Researcher: The target is a flavin reductase like domain-containing protein.

Target sequence: MTFKAVRINILDMNPFTKIGKEWLLITAGTADNCNTMTASWGGLGFLWNRNVATVYIRPQRYTKTFVDATDTFTLSFFGRDFRKELTYLGHTSGRDIDKIAKAGLTPHNFEDTVGFEEAEMVFVMKKLYQAPIDPEKFLDAQIAEHYPEKDYHDMYIAEIVKVYVKEN

Starting minibinder sequence: SIFSIYTEEELKELYEIQKELAKEEGYKDAEELAKALKEKRGIIFEVAELSDGKEYLLQANYFN

Computed backbone of the complex, before any changes:
């Protein structure tokens, strides 16, 4: 099975279930030196005349150091058979162990960045905007309940420059 | 709550995954894994009662 580049407009996906229930991996670096984390928060949109995604990364995530060091990263989406691997990767820091290898995932070059062979779909992302979420801007007091340690996410807005879908 | 976006069948699947991971990581049970994940990673687990009347220990902050 190989990946085929597709136009984003032909995708038939619901981001509320694809992101919120099926999750994704945020991955940055090179095939030889990369890190990944599982995410269930994000968005898809059209902004600045570009197809964009938003991702959110807390300051202590090891993956953040990889994302911040490069202009590009990937979002990898998986079938339901990989739910255990995504759960494991969301529980585990790559700081001390090679969690990608332990999860049995295979780094794969996509353009100048890295994703996974086992993904069913990969978005190649180029960063456009990054800012910390400012707690003084919360308009609903309940939002602060997500940050008991005051570890507010950085928000990344990135262009979706390529979409790869695994061929059947 | 985070649990409202999943069906009960999906929640049971996630629970079974936690039990499997606990075994693979050398923990006694899912409760010991949950304690370790809270201490090491700040991951929160909560008990939910499903329509079958059983209690399930479920991860409450999935990958945020």
């Amino acid at each position: 099975m190989t990946f085929k580049a597709v136009r984003i407009n032909i995708l038939d996906m619901n981001p509320f279930t694809k992101i919120g229930k099926e999750w994704l991996l945020i991955t940055a670096g090179t095939a030889d030196n990369c890190n990944t984390m599982t995410a269930s928060w994000g968005g898809l949109g059209f902004l600045w005349n570009r197809n964009v995604a938003t991702v959110y990364i807390r300051p202590q995530r090891y993956t953040k150091t990889f994302v911040d060091a490069t202009d590009t990263f990937t979002l990898s989406f998986f079938g339901r058979d990989f739910r255990k691997e995504l759960t494991y990767l969301g529980h585990t820091s790559g700081r001390d162990i090679d969690k990608i290898a332990k999860a049995g995932l295979t780094p794969h070059n996509f353009e100048d960045t890295v994703g996974f062979e086992e993904a069913e779909m990969v978005f190649v992302m180029k960063k456009l905007y990054q800012a910390p979420i400012d707690p003084e801007k919360f308009l609903d007091a309940q939002i602060a309940e997500h940050y008991p340690e005051k570890d507010y996410h950085d928000m990344y807005i990135a262009e979706i420059v390529k979409v790869y879908v695994k061929e059947n | 709550s985070i649990f409202s976006i999943y069906t009960e069948e999906e929640l049971k699947e996630l629970y079974e995954i936690q039990k499997e991971l606990a075994k693979e990581e050398g923990y006694k049970d899912a409760e010991e894994l949950a304690k370790a994940l809270k201490e090491k990673r700040g991951i929160i687990f909560e008990v939910a009662e499903l329509s079958d009347g059983k209690e399930y220990l479920l991860q409450a902050n999935y990958f945020n």

Modeller: All structures and outcomes here are computed predictions about the binding interface, not measurements.

Researcher: Would E to V at position 25, with Y to I at position 62, make the binder better?

Modeller: Probably not; it looks far worse than the starting design, which remains the incumbent. Binder E25 forms a salt bridge with target K102, while binder Y62 rests against target W23 and hydrogen-bonds through its backbone to target S40. The variant cannot be placed reliably, and neither change can be blamed alone.

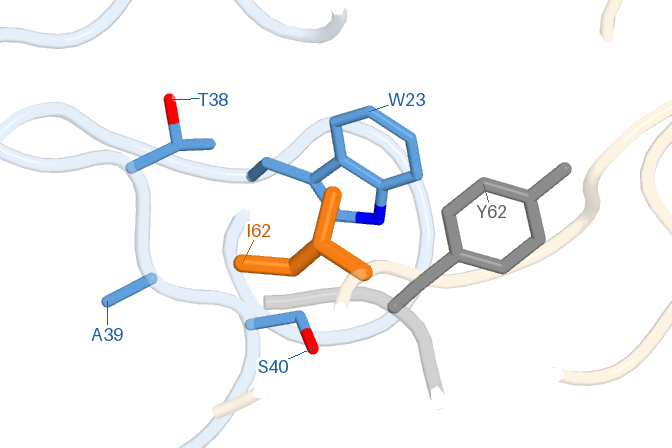
Y to I at binder position 62, with the old side chain gray, the new one orange, and target W23, T38, A39 and S40 blue. These views use one predicted model apiece and draw its polar contacts as dashes; the text counts only contacts that most of the models share.

Researcher: Is predicted binding diminished by L to F at position 14?

Modeller: No; it is predicted to be enhanced, and this design becomes the incumbent. Both side chains reach from the binder's first helix to target W23 and R83. The larger aromatic ring may fill that space better. Binder F63 also gains contact with target H91 and a further backbone hydrogen bond to target S40.

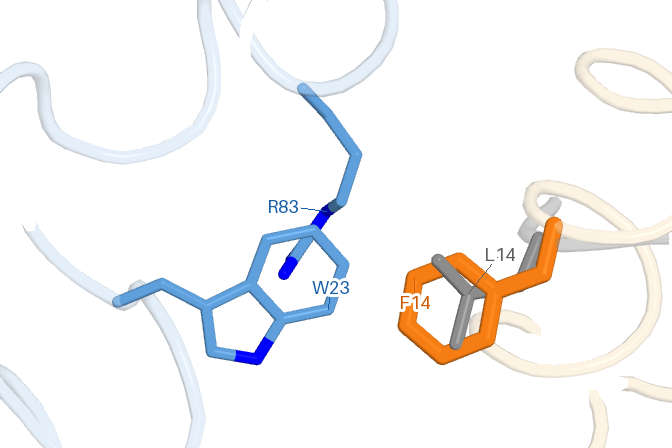
L to F at binder position 14, beside target W23 and R83.

Researcher: Characterise the binding outcome of F to L at position 63.

Modeller: Impaired binding is predicted. In the binder's terminal loop, F63 nestles among target W23, T38, A39, T87, G90 and H91, with its backbone bonded to target S40. Leucine only grazes target M37 and G90, suggesting that this surface suits a broad ring.

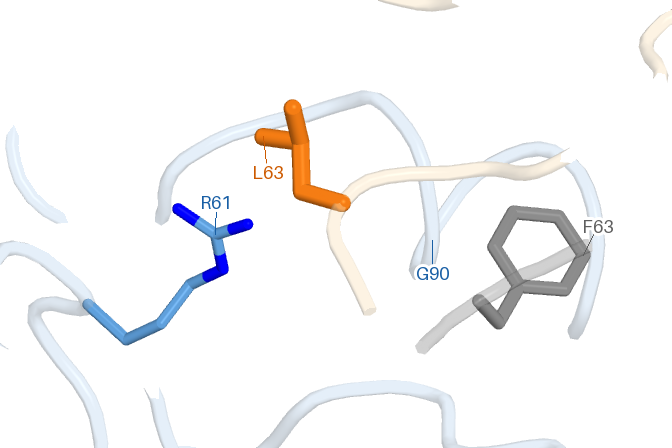
F to L at binder position 63, near target R61 and G90, with the old binder laid onto the new pose.

Researcher: Would L to Y at position 21 make the binder better?

Modeller: Probably not; it looks far worse. L21, in the binder's first helix, fits against target K84, T87 and Y88. With tyrosine, no dependable bound arrangement emerges. Its long, rigid side chain may fit this spot poorly.

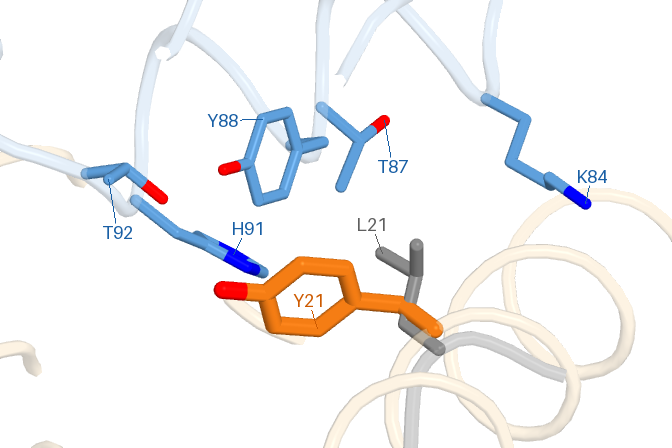
L to Y at binder position 21, laid onto the earlier design's pose beside target K84, T87 and Y88.

Researcher: Is predicted binding diminished by E to H at position 10, with R to K at position 41?

Modeller: Yes, greatly diminished in the prediction. Binder E10 forms salt bridges with target K21 and R80, while binder R41 hydrogen-bonds to the backbone of target H91. Histidine removes the negative charge and lysine has less reach, so either could matter, but the variant's placement is too uncertain to tell.

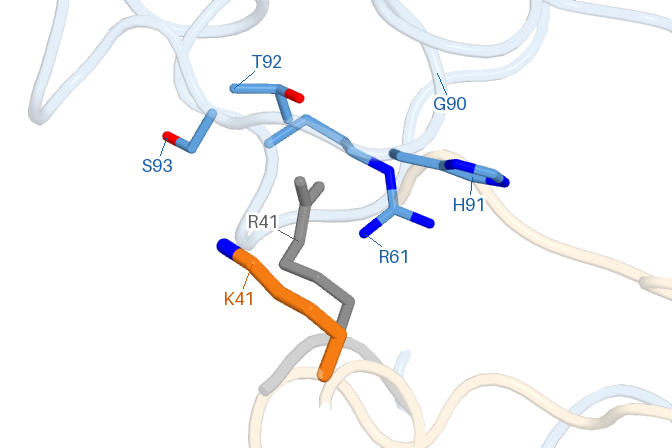
R to K at binder position 41, laid onto the earlier design's pose near target R61, H91 and S93.

Researcher: Characterise the binding outcome of L to K at position 21.

Modeller: Severely impaired binding is predicted, with no trustworthy pose. The change puts a positive charge where the binder's leucine meets target K84, T87 and Y88. Burying that charge beside a target lysine is plausibly costly.

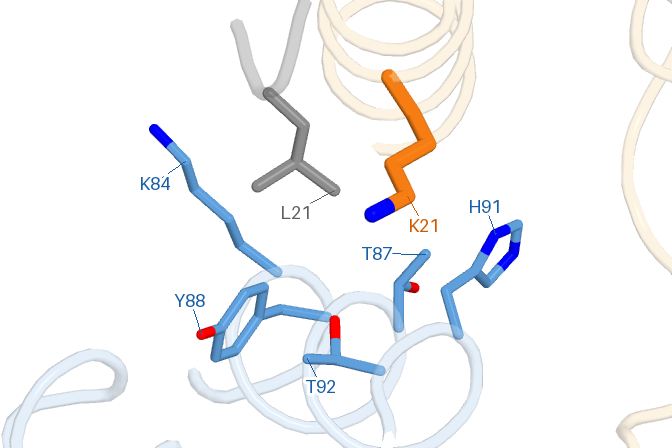
L to K at binder position 21, beside target K84, T87 and Y88.

Researcher: Would F to Q at position 14, with E to D at position 24, make the binder better?

Modeller: Probably not; it looks about unchanged, so neither change is kept. Binder position 14 trades packing against target W23 and R83 for hydrogen bonds to target R83 and T87, perhaps an even exchange. Binder D24 preserves the salt bridge with target K84.

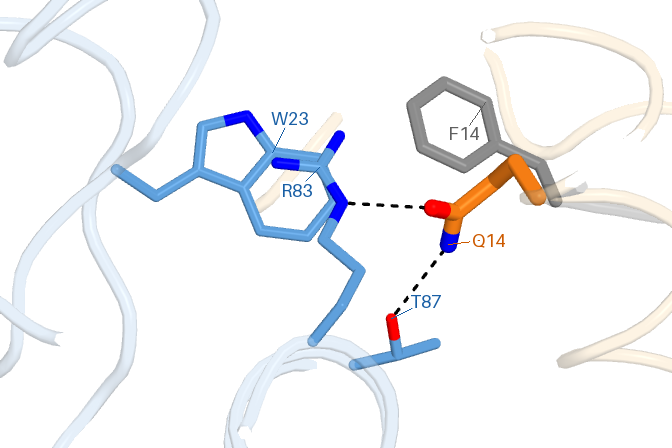
F to Q at binder position 14, with target W23, R83 and T87.

Researcher: Is predicted binding diminished by E to L at position 25?

Modeller: Yes, a large drop is predicted. The salt bridge to target K102 disappears, and leucine merely brushes target H91 and T92. The binder shifts, and its Y6 and F14 lose contact with target W23. That bridge also vanishes in the previous design at no net cost, so a hydrophobic residue here may do harm by favoring a different pose.

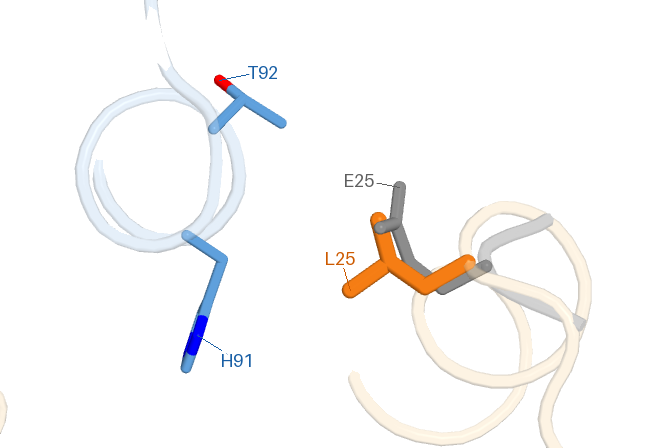
E to L at binder position 25, near target H91 and T92, with the old binder laid onto the new pose.

Researcher: Characterise the binding outcome of E to A at position 10, with Y to V at position 62.

Modeller: Predicted binding is badly impaired. Alanine cannot reproduce binder E10's salt bridges with target K21 and R80, and valine lacks the ring that binder Y62 lays against target W23. The variant has no reliable pose, and the two effects cannot be separated.

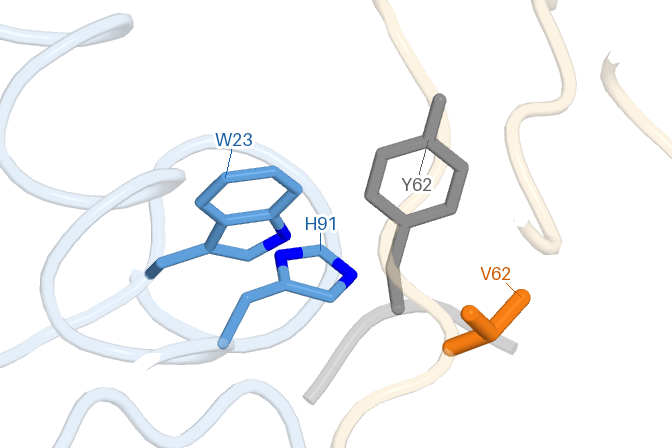
Y to V at binder position 62, with target W23 and H91.

Researcher: Would L to Y at position 33 make the binder better?

Modeller: Probably, yes, and Y33 joins F14 in the incumbent. L33, in the binder's second helix, has no consistent contact with the target. Tyrosine reaches target H91, both packing against it and hydrogen-bonding to it, which likely explains the gain. Binder E25 also picks up contact with target Y88.

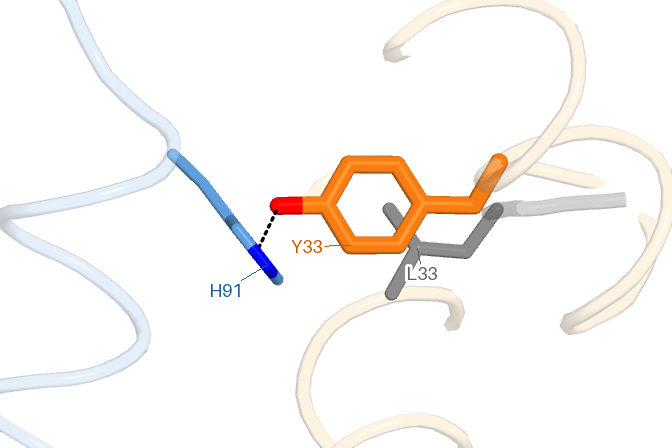
L to Y at binder position 33, beside target H91.

Researcher: Is predicted binding diminished by E to D at position 24 alone?

Modeller: No, it is predicted to be about the same, and the incumbent stays. Either acid on the binder's first helix pairs with target K84, so side-chain length seems to matter little here.

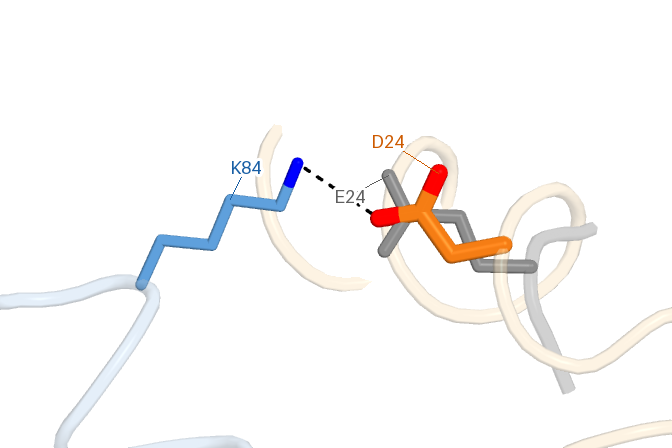
E to D at binder position 24, beside target K84.

Researcher: Characterise the binding outcome of N to D at position 64.

Modeller: Essentially unchanged binding is predicted, so N64 stays. This last binder residue lies against target W41 and hydrogen-bonds to target R58 and H153. Aspartate gains bonds to target S40 and W41 but drops the one to H153, while binder F63 loses its bonds to target S40. The gains and losses may cancel.

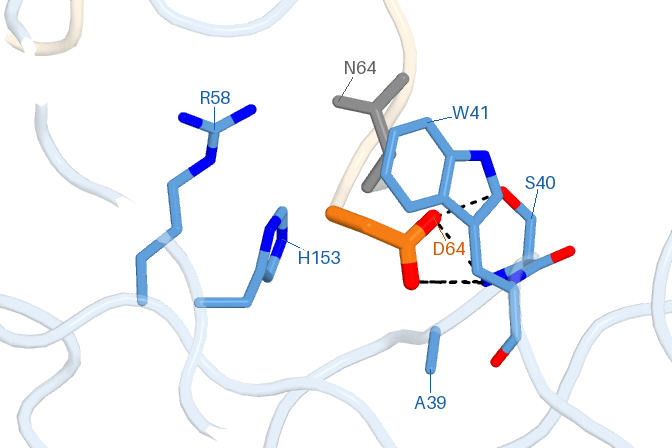
N to D at binder position 64, among target A39, S40, W41, R58 and H153.

Researcher: Would F to I at position 45 make the binder better?

Modeller: Probably not; it looks worse. Either residue on the binder's first strand only skims target H91, so direct contacts do not explain it. Binder Q59 loses its hydrogen bond to target H91 and binder Y62 leaves target W23, hinting that the ring supports other interface residues.

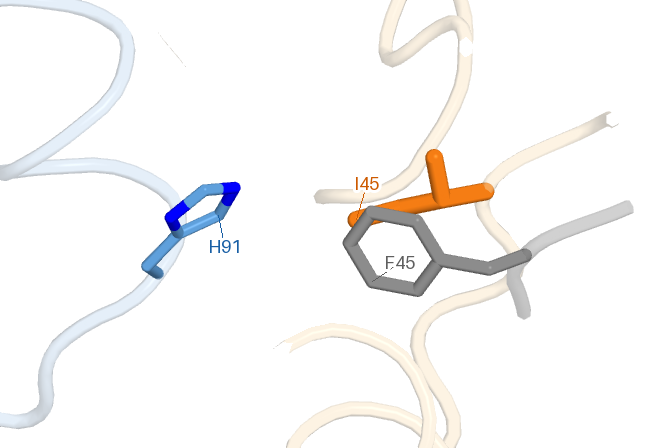
F to I at binder position 45, near target H91.

Researcher: Is predicted binding diminished by Y to F at position 62?

Modeller: No, predicted binding is about level, and the incumbent stands. Phenylalanine retains both the packing against target W23 and the backbone hydrogen bond to target S40, so the tyrosine hydroxyl appears dispensable.

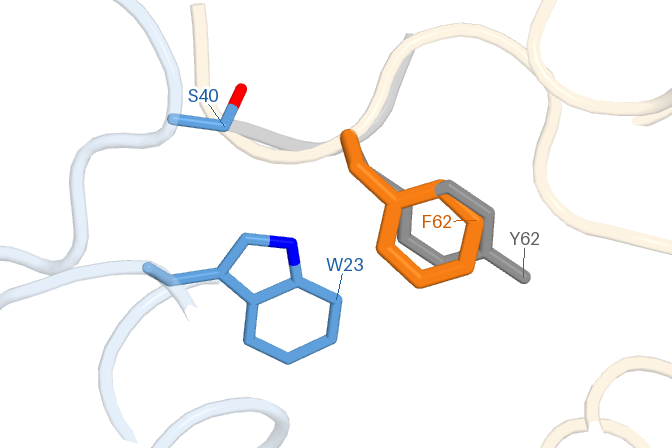
Y to F at binder position 62, with target W23 and S40.

Researcher: Characterise the binding outcome of Y to Q at position 6, with E to T at position 20.

Modeller: Impaired binding is expected. Binder Y6 hydrogen-bonds to target W23 and the backbone of target G20, whereas glutamine bonds to the backbone of target K21. Threonine gives up binder E20's salt bridge with target K84 and hardly reaches that lysine. Either loss could be responsible.

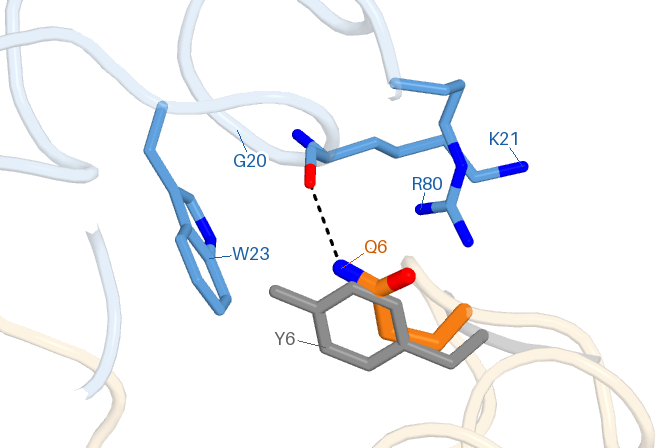
Y to Q at binder position 6, near target G20, K21, W23 and R80.

Researcher: Would L to F at position 21 make the binder better?

Modeller: Probably not; it looks far worse. Phenylalanine meets the same target K84, T87 and Y88 as leucine, although binder E25 loses contact with target Y88. The contacts do not account for so large a drop. Taken with tyrosine and lysine, it suggests that leucine's shape matters as well as its hydrophobicity.

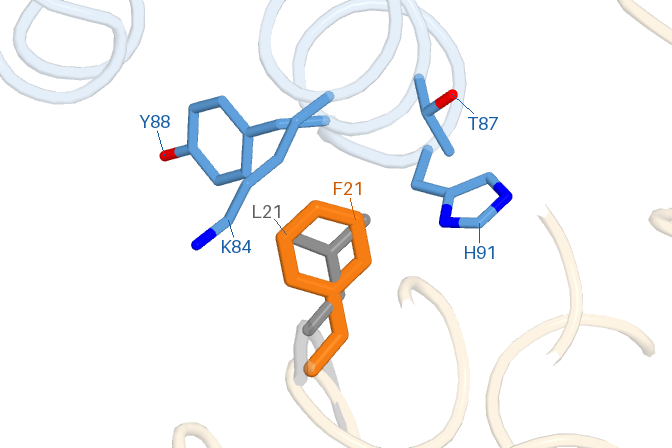
L to F at binder position 21, beside target K84, T87, Y88 and H91.

Researcher: Is predicted binding diminished by L to M at position 21, with F to N at position 63?

Modeller: Yes, modelled binding falls sharply. Methionine keeps leucine's partners. Binder N63, however, abandons the ring's site around target W23, T38 and T87, and takes over binder N64's backbone bonds to target R58 and H153. This fits the earlier cost of replacing binder F63, though methionine may contribute too.

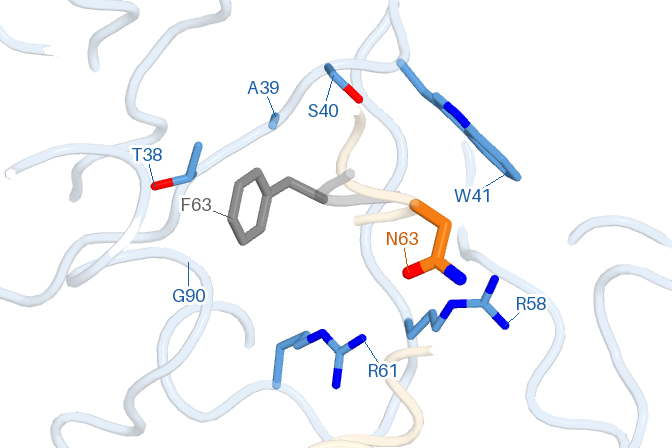
F to N at binder position 63, with target T38, A39, S40, W41 and R58.

Researcher: Characterise the binding outcome of F to Q at position 14, with Y to Q at position 62.

Modeller: Improved binding is predicted, and both changes enter the incumbent. Binder Q14 again replaces ring packing with hydrogen bonds to target R83 and T87. Binder position 62 leaves target W23 and S40 to lie against target W41 and hydrogen-bond to target R58, while binder N64 gains a bond to the backbone of target S40. Binder Q14 looks neutral in its earlier pairing, which points toward Q62 or the combination, but neither is tested alone.

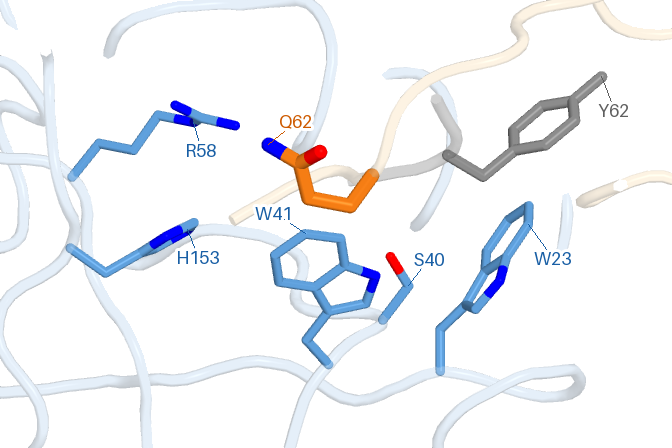
Y to Q at binder position 62, among target W23, S40, W41, R58 and H153.

Researcher: Which design is best overall?

Modeller: That last one, which is predicted to bind far better than the start and has a confidently modelled interface. It carries L to Q at position 14, L to Y at position 33 and Y to Q at position 62.

Final sequence: SIFSIYTEEELKEQYEIQKELAKEEGYKDAEEYAKALKEKRGIIFEVAELSDGKEYLLQANQFN

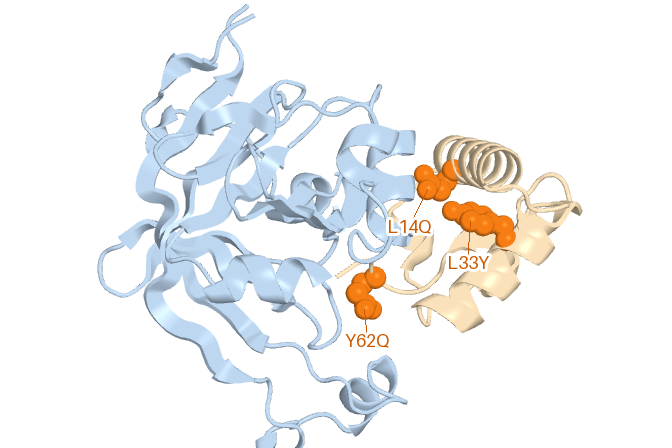
The whole final complex, with the target pale blue, the binder pale orange and the side chains that differ from the start as orange spheres.

Researcher: What does this target want from a binder?

Modeller: The predictions favor well-fitted hydrophobic anchors: leucine at binder position 21 against target K84, T87 and Y88, and phenylalanine at binder position 63 between target W23, T38 and G90. Near target H91, they favor tyrosine at binder position 33 and phenylalanine at 45.

Acids at binder positions 10, 20, 24 and 25 complement target K21, K84 and K102. Either acid serves at 24, while the evidence for binder E10, E20 and the hydrogen-bonding Y6 comes only from paired changes. Binder positions 14 and 62 accept aromatic rings but fare best together as glutamines, bonding to the target's arginines.

The predictions argue against an aromatic ring or lysine at binder position 21, a hydrophobic residue at 25, and removing the ring at 45 or 63. Isoleucine and valine at 62 are also suspect, though each appears only alongside another change.